Interviewer: The target is a plant protein from Pentapetalae, annotated as a likely nuclear transport protein, or possibly one domain of it: MEEQAEMVGRAFVDHYYHLFDTERASLSSLYQPTSMLSFEGQKIFGVDDITSKLNQLPFDQCKHLISTIDSQPSSPTGGIVVFVSGSLQLPGEEHHLRFSQMFHLIPTPQGSFFLQNDIFRLNYG

The starting nanobody, numbered sequentially along its chain, is: QVQLQESGGGLVQAGGSLRLSCAASGSSEEIIAATWYRQAPGKQREWVATMLLGFPPTYASSVEGRFTLSRDNAKNTVYLQMNSLKPEDTAVYYCNLRLGFRKYWGQGTQVTVSS

In silico complex, binder last:
Amino acid sequence: MEEQAEMVGRAFVDHYYHLFDTERASLSSLYQPTSMLSFEGQKIFGVDDITSKLNQLPFDQCKHLISTIDSQPSSPTGGIVVFVSGSLQLPGEEHHLRFSQMFHLIPTPQGSFFLQNDIFRLNYG
Amino acid sequence: QVQLQESGGGLVQAGGSLRLSCAASGSSEEIIAATWYRQAPGKQREWVATMLLGFPPTYASSVEGRFTLSRDNAKNTVYLQMNSLKPEDTAVYYCNLRLGFRKYWGQGTQVTVSS
Repeated sequence: MEEQAEMVGRAFVDHYYHLFDTERASLSSLYQPTSMLSFEGQKIFGVDDITSKLNQLPFDQCKHLISTIDSQPSSPTGGIVVFVSGSLQLPGEEHHLRFSQMFHLIPTPQGSFFLQNDIFRLNYG
Repeated sequence: QVQLQESGGGLVQAGGSLRLSCAASGSSEEIIAATWYRQAPGKQREWVATMLLGFPPTYASSVEGRFTLSRDNAKNTVYLQMNSLKPEDTAVYYCNLRLGFRKYWGQGTQVTVSS
């Protein structure tokens, strides 16, 4: 179970940032009406508002460069907590922005995982 | 030694269907993720679809509604059902499987859609 959480967490991170950087509209498939995003402290609820927020970000053609990934099983819920640190490369920006992001993946009643919680922070020096 | 065997490619007329298969051998590891890519002559490799363990499949906008990913865990095999094929779908299709922590590539299978 711990090894599977690590394997799924790493695969999820690869998939999430691939979609974010290249097919951002497809991120909606990872969220549910109960999902919550915290983006730089702004709380956003539900898949429609989260997707709208992510698609409106001034991160066109961005690239996430992942430094670390930590995954743990979420024992009370059967889910997976994933913590990511890395840098964000934007076109026209000389320096990369550092970031941290936490995902909590939990199963639906049908057994599929989704993003229940998503927390994103730019890390300032 | 892990080997991926891709099959199911070929020549088909526009509007037709093909089913690609990607079977893993030489590993007891579970398939954590399966991704199909394609590359047409003179073009960059293009993402087609991904199936991540425990999640519904995701598709590139160019194929959504026409292509379907599925798996048969007993055969350790992933399928890409391609319906309503168009000449623009002509490419070499590559399977990438994440088995445990490692990723493996297939050799590619040609799909040619004639008008």

Designer: Every structure and outcome here is a computed prediction, with no experimental confirmation.

Interviewer: The first step is A34→L/L53→I/R98→L. In the binder, A34 has no steady contact, L53 grazes target Q4, V8 and F113, and R98 in CDR3 lies against target A11 and forms a salt bridge with D14. Is the variant predicted to bind worse than the starting design?

Designer: Yes, far worse, and no reliable pose emerges. Losing the charge pair with D14 is a plausible cause, but three substitutions share the blame. The starting design remains the current lead.

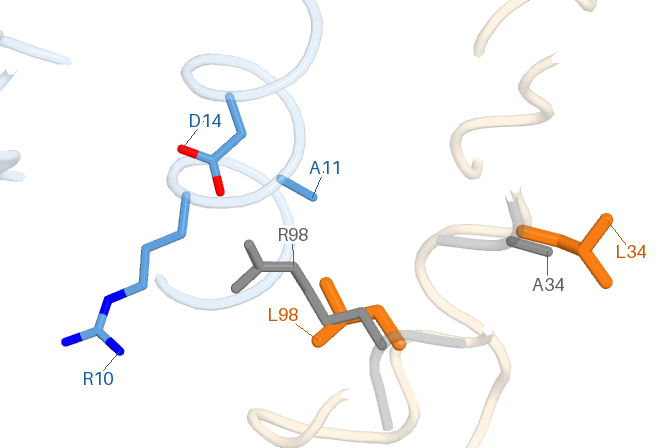
R98→L and A34→L near target R10, A11 and D14, with old side chains gray, new ones orange and target residues blue. The close-ups each come from a single predicted structure, whose polar contacts are dashed; the discussion ignores those that don't recur across predictions.

Interviewer: Consider T58→L in CDR2. The threonine touches target H15 and hydrogen-bonds to it. Does this raise, lower or preserve predicted binding?

Designer: It lowers it. Leucine still touches H15 but has no hydroxyl, so the missing hydrogen bond probably accounts for the loss.

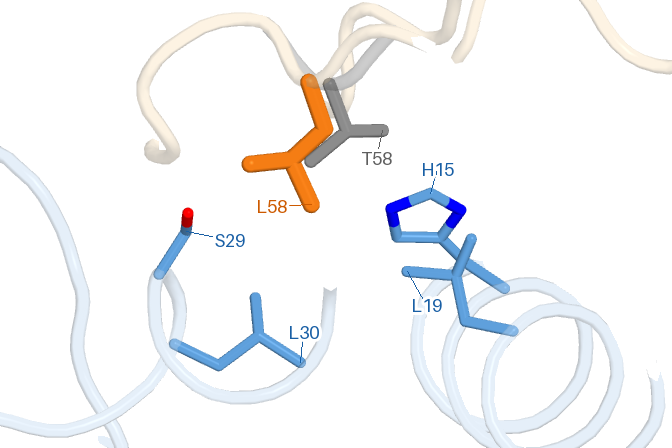
T58→L with target H15, L19, S29 and L30.

Interviewer: Next is P56→F/G100→R/F101→L. P56 brushes target S112 and G100 brushes M7, while F101 lies along the target helix at E6, M7 and R10. How does the modelled binding compare?

Designer: It is weaker than the current lead's. F56 rests on S112, and R100 touches M7 and pairs with target E3, but L101 keeps only R10. Giving up the broad aromatic ring may outweigh those gains, though no substitution is tested alone.

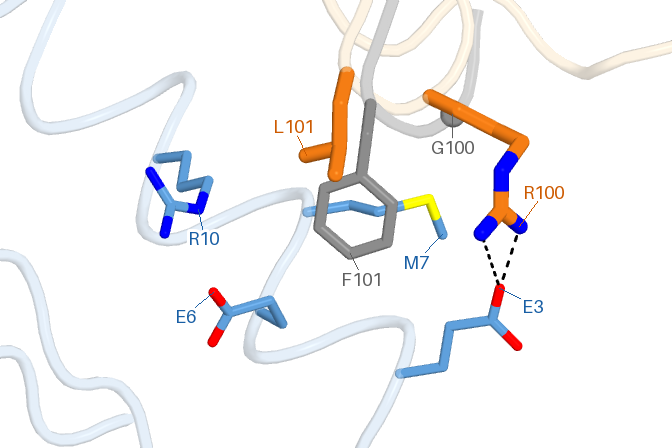
F101→L and G100→R with target E3, E6, M7 and R10.

Interviewer: Now P56→K alone, replacing that CDR2 proline at the fringe of target S112. Is the prediction worse?

Designer: No, it's better, and this becomes the current lead. The contacts don't explain why: lysine also only brushes S112, and binder F55 loses its contact with target L30.

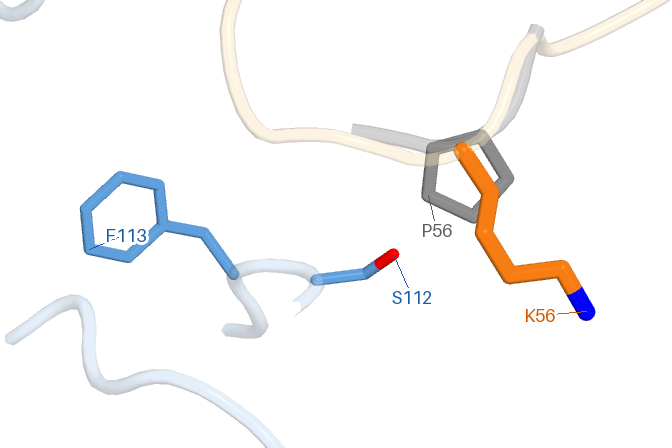
P56→K beside target S112 and F113.

Interviewer: Take L52→K in CDR2, where leucine sits against target A11 and F12. Does predicted binding rise, fall or hold?

Designer: It falls sharply, with no dependable pose. That patch is nonpolar, and lysine would probably have to bury its charge without a partner.

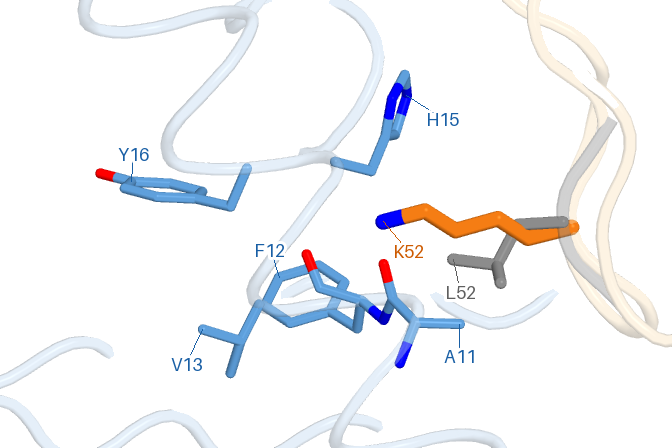
L52→K superimposed on the earlier design's pose, with target A11, F12, V13, H15 and Y16.

Interviewer: T50→K replaces a small CDR2 residue that rests against target H15. Describe the expected binding.

Designer: It is much weaker than the current lead's, and the complex can't be placed with confidence. A long, charged side chain may not fit where threonine meets the histidine.

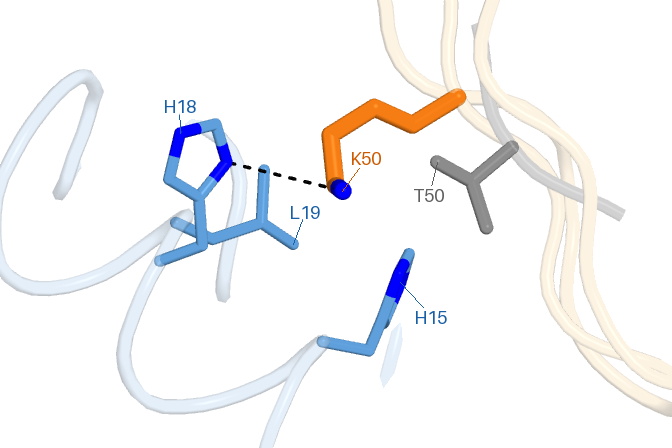
T50→K with target H15, H18 and L19.

Interviewer: F55→G removes a CDR2 ring that contacts target F12, L105 and F113. Is the variant predicted to be worse?

Designer: Yes, by a wide margin. Glycine only skims target Q110 and S112. Binder L53 gains contact with F113, but G54 loses its backbone hydrogen bond to that residue, and E30 loses its bond to target Q4. The ring seems to anchor the loop in a hydrophobic site between the target's helix and strands.

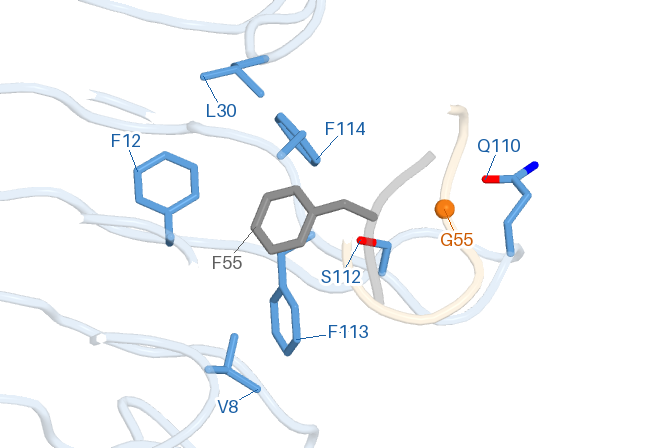
F55→G with target V8, F12, L30, Q110, S112, F113 and F114.

Interviewer: Consider L52→I/L53→E. L52 contacts target A11 and F12, and L53 now lies against V8. Which way does the prediction move?

Designer: Up, so both are carried into the current lead. I52 touches A11 and H15, and E53 keeps the V8 contact. Binder W47 also gains target H15, and R98 gains R10. Isoleucine may fit the helix better while staying nonpolar, and glutamate can touch V8 with its carbon stem, but I can't divide the credit.

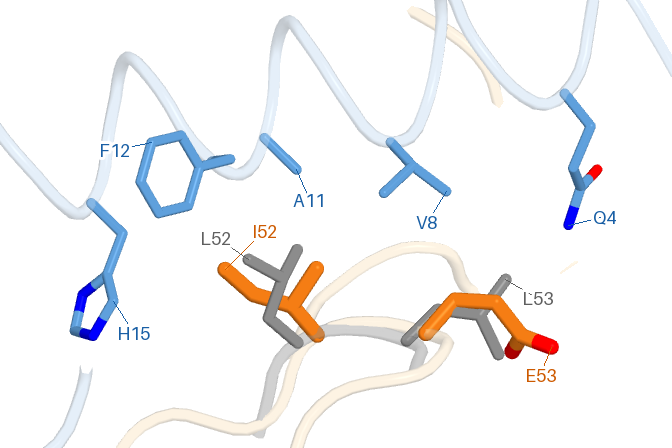
L52→I and L53→E with target Q4, V8, A11, F12 and H15.

Interviewer: Then comes G54→K/G100→P. G54 bonds backbone to backbone with target F113, and G100 hardly reaches M7. How is this variant expected to bind?

Designer: Far more weakly. K54 keeps the backbone bond and touches Q4 and F113, P100 touches M7, and E53 gains a hydrogen bond to Q4. However, binder I32 and E53 both lose target V8, and F101 loses E3. Glycine allows backbone shapes that other residues resist, so either substitution could strain its loop.

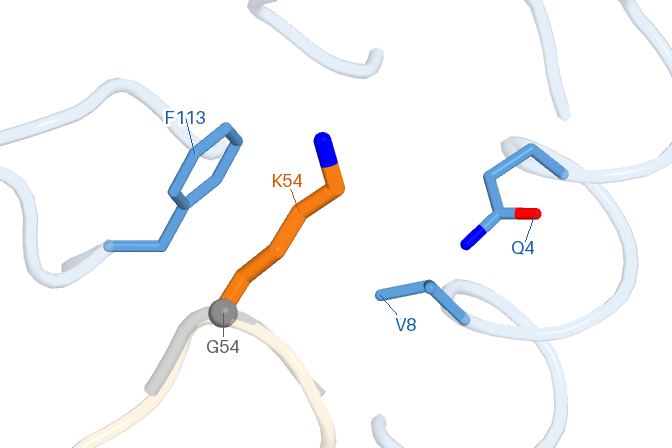
G54→K with target Q4, V8 and F113.

Interviewer: In I32→L/F101→Y, the CDR1 isoleucine contacts target M7 and V8, and the phenylalanine covers E3, E6, M7 and R10. Is predicted binding worse?

Designer: Yes, much worse, although both changes look conservative. L32 keeps the same partners. Y101 hydrogen-bonds to E6 and retains M7 and R10 but not E3, while binder E53 loses V8 and R98 loses R10. The fit along the helix may be sensitive to exact shape, with either substitution responsible.

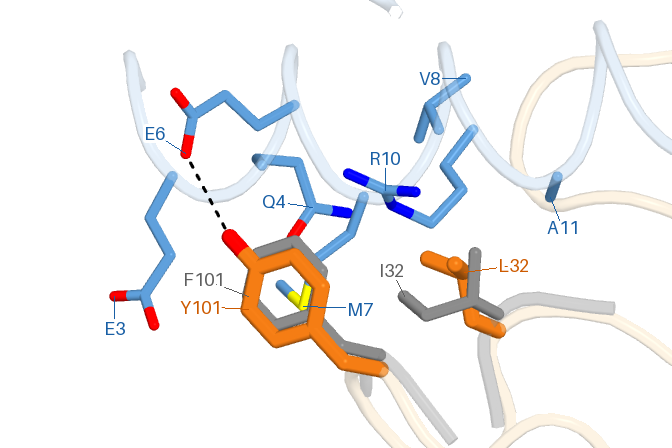
F101→Y and I32→L with target E3, Q4, E6, M7, V8, R10 and A11.

Interviewer: Consider G54→I/G100→V/F101→I. These replace the glycine bonded to target F113, the glycine near M7 and the ring lying on the helix. Is predicted binding raised, lowered or preserved?

Designer: It is greatly lowered, without a credible pose. Side chains that branch close to the backbone may restrict both loops, and the ring is gone too, so no single cause stands out.

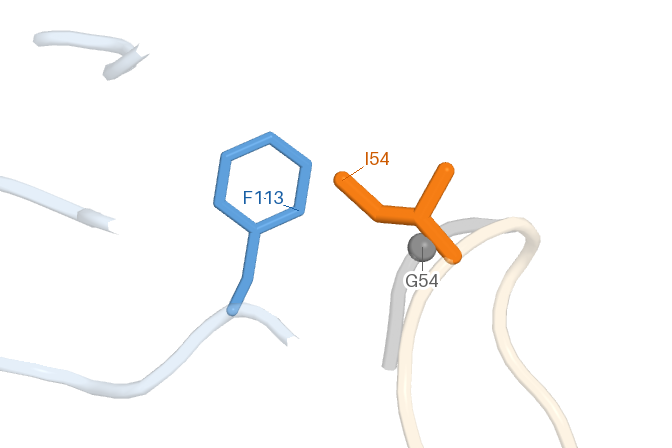
G54→I overlaid on the earlier design's pose, beside target F113.

Interviewer: Next is I31→L/K56→N/G100→R. I31 in CDR1 has no consistent target contact, K56 grazes target S112, and G100 grazes M7. Describe the modelled binding.

Designer: It is tighter, and the current lead takes all three. N56 hydrogen-bonds to S112, and R100 lies on M7 while forming a salt bridge with E3. L31 still has no steady partner, and binder I32 loses target V8. The new polar links are the likely gain, though neither is isolated here. G100→R also appeared in the weaker third step, so its companions may matter.

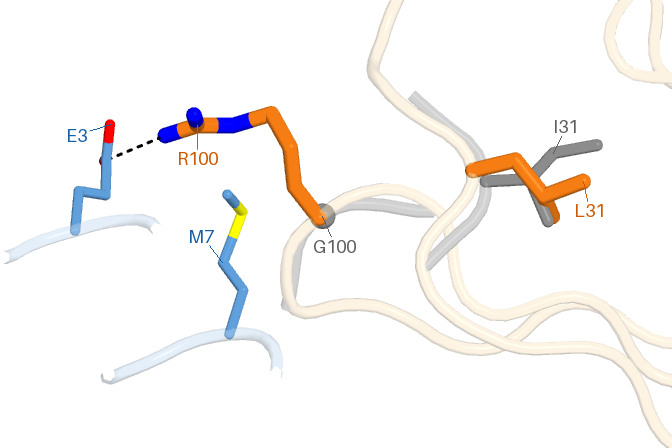
G100→R and I31→L with target E3 and M7.

Interviewer: I52→E changes the residue resting on target A11 and H15. Is it predicted to be worse than the current lead?

Designer: Yes, far worse, and the pose becomes uncertain. Both a positive and a negative residue have now fared badly here, which suggests the site needs a nonpolar side chain.

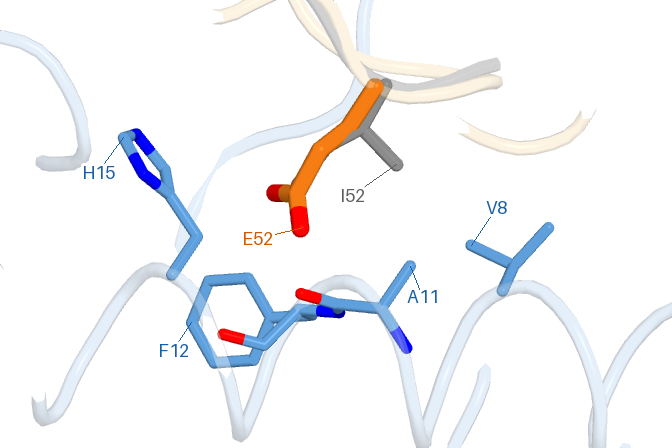
I52→E placed on the earlier design's pose, with target V8, A11, F12 and H15.

Interviewer: Take R100→T/F101→M. The arginine pairs with target E3 and touches M7, and the ring spans E3, E6, M7 and R10. What happens to predicted binding?

Designer: It drops steeply. Each new residue contacts only M7. Binder K103 also loses a salt bridge to target D14, and E30 its bond to Q4. With the charge and ring both removed, CDR3 appears to lose much of its hold on the helix.

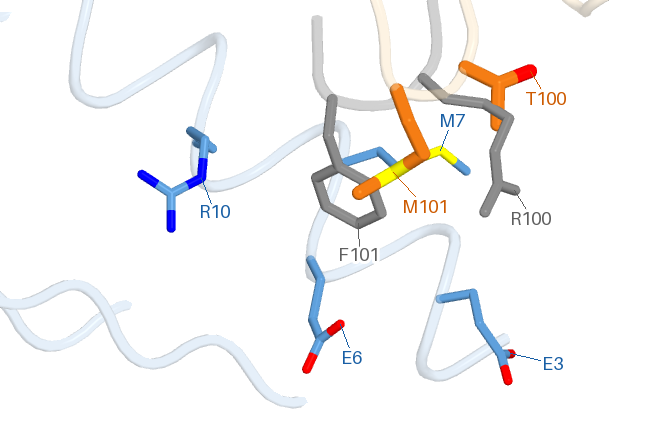
F101→M and R100→T with target E3, E6, M7 and R10.

Interviewer: F55→Y adds a hydroxyl to the ring nestled against target F12, L105 and F113. How does the modelled binding compare?

Designer: It is much weaker, and the nanobody shifts. Y55 hydrogen-bonds to the backbone of target G78 and touches I80, P107, S112 and F113, leaving F12 and L105. Framework contacts rearrange, and binder E30 loses target Q4. The original hydrophobic site probably can't accommodate the hydroxyl, and the new contacts don't compensate.

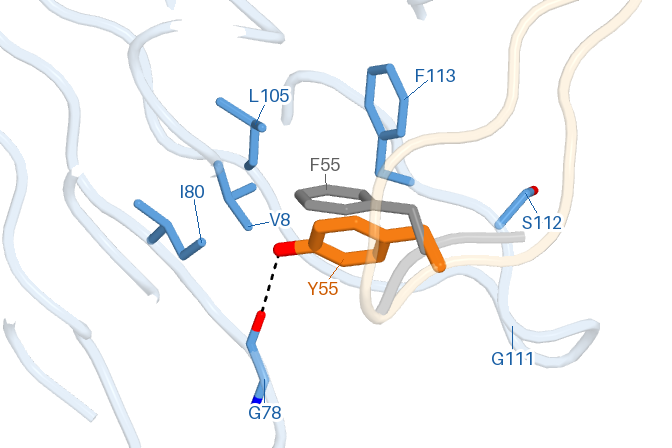
F55→Y with the old binder aligned to the new pose, showing target V8, G78, I80, L105, G111, S112 and F113.

Interviewer: Now R100→T by itself, replacing the arginine that reaches target E3 and M7. Is the prediction worse?

Designer: Yes, greatly. Threonine keeps M7 but can't form the salt bridge, and neighboring F101 loses target E3, E6 and M7. This isolates the arginine's value over threonine and suggests that it also helps seat the ring.

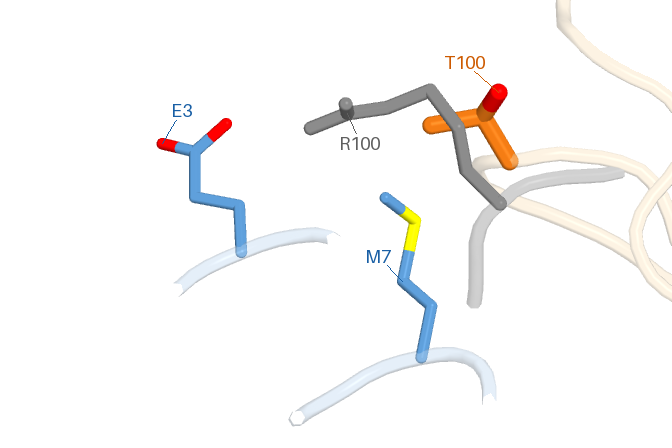
R100→T with target E3 and M7.

Interviewer: Consider I52→K/F55→L. I52 meets target A11 and H15, and F55 meets F12, L105 and F113. Does expected binding rise, fall or hold?

Designer: It falls a long way, leaving no trustworthy pose. Lysine at 52 was already damaging alone, so this says little about leucine at 55.

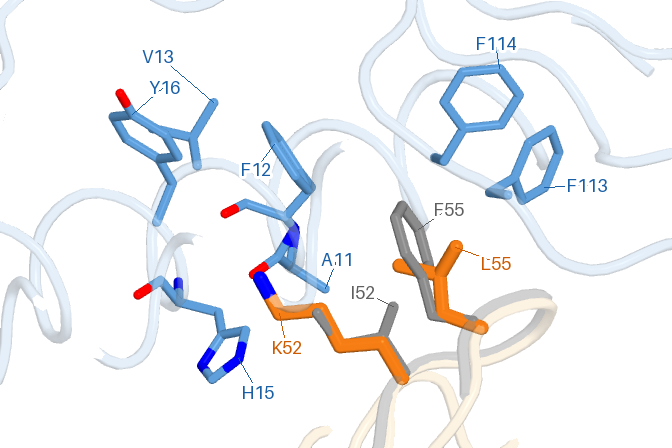
F55→L and I52→K superimposed on the earlier design's pose, with target A11, F12, V13, H15, Y16, F113 and F114.

Interviewer: In E30→Y/T50→D/R100→Y, E30 of CDR1 hydrogen-bonds to target Q4, T50 touches H15, and R100 engages E3 and M7. Describe the predicted binding.

Designer: It is far weaker, with no convincing placement. Tyrosine can't replace the salt bridge, aspartate puts a charge beside H15, and the Q4 partner changes too. Any of these could contribute.

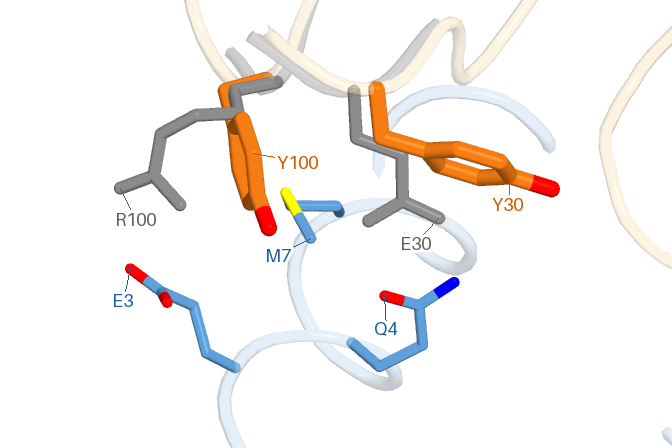
R100→Y and E30→Y overlaid on the earlier design's pose, with target E3, Q4 and M7.

Interviewer: T50→M/R100→N again changes the threonine on target H15 and the arginine on E3 and M7. Is the variant predicted to be worse?

Designer: Yes, worse. M50 keeps H15 and N100 keeps M7, but the salt bridge is gone and the pose shifts. Binder I52 loses H15, I32 regains V8, and W47 trades its packing on target H18 and E23 for S29 and a backbone bond to E23. The lost charge or methionine's bulk could be responsible.

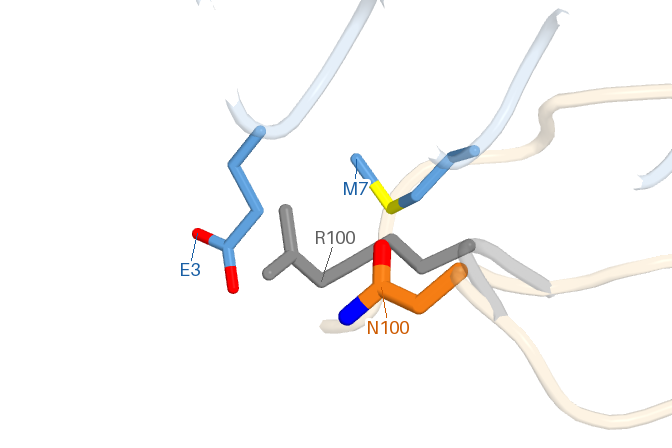
R100→N with target E3 and M7.

Interviewer: Which design comes out best overall?

Designer: The lead from step twelve, which differs from the start by I31→L/L52→I/L53→E/P56→N/G100→R. It is predicted to bind far better than the start, with a confidently modelled interface. Its sequence is: QVQLQESGGGLVQAGGSLRLSCAASGSSEELIAATWYRQAPGKQREWVATMIEGFNPTYASSVEGRFTLSRDNAKNTVYLQMNSLKPEDTAVYYCNLRLRFRKYWGQGTQVTVSS

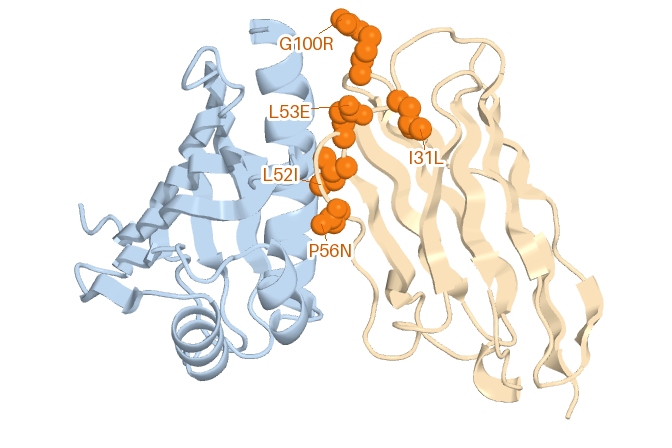
The whole final complex, with the target pale blue, the binder pale orange and side chains that differ from the start as orange spheres.

Interviewer: What does this target want from a binder?

Designer: The predictions favor a nonpolar core in CDR2. That means phenylalanine at 55 against target F12, L105 and F113, and isoleucine or leucine at 52 against A11. Around it, G54 bonds to the backbone of target F113, N56 to S112 and T58 to H15, while the small T50 and framework W47 also rest on H15.

Along the target's first helix, they favor positive charges facing the acidic residues, with binder R100 at E3 and both R98 and K103 at D14. Binder F101 covers target M7 and its neighbors, I32 also touches M7, and E30 bonds to Q4.

The clearest things to avoid are a charge at 52, lysine at 50, glycine or tyrosine at 55, leucine at 58 and threonine at 100. Replacing G54, R98 or F101 also looks unfavorable, though each was changed only alongside other substitutions.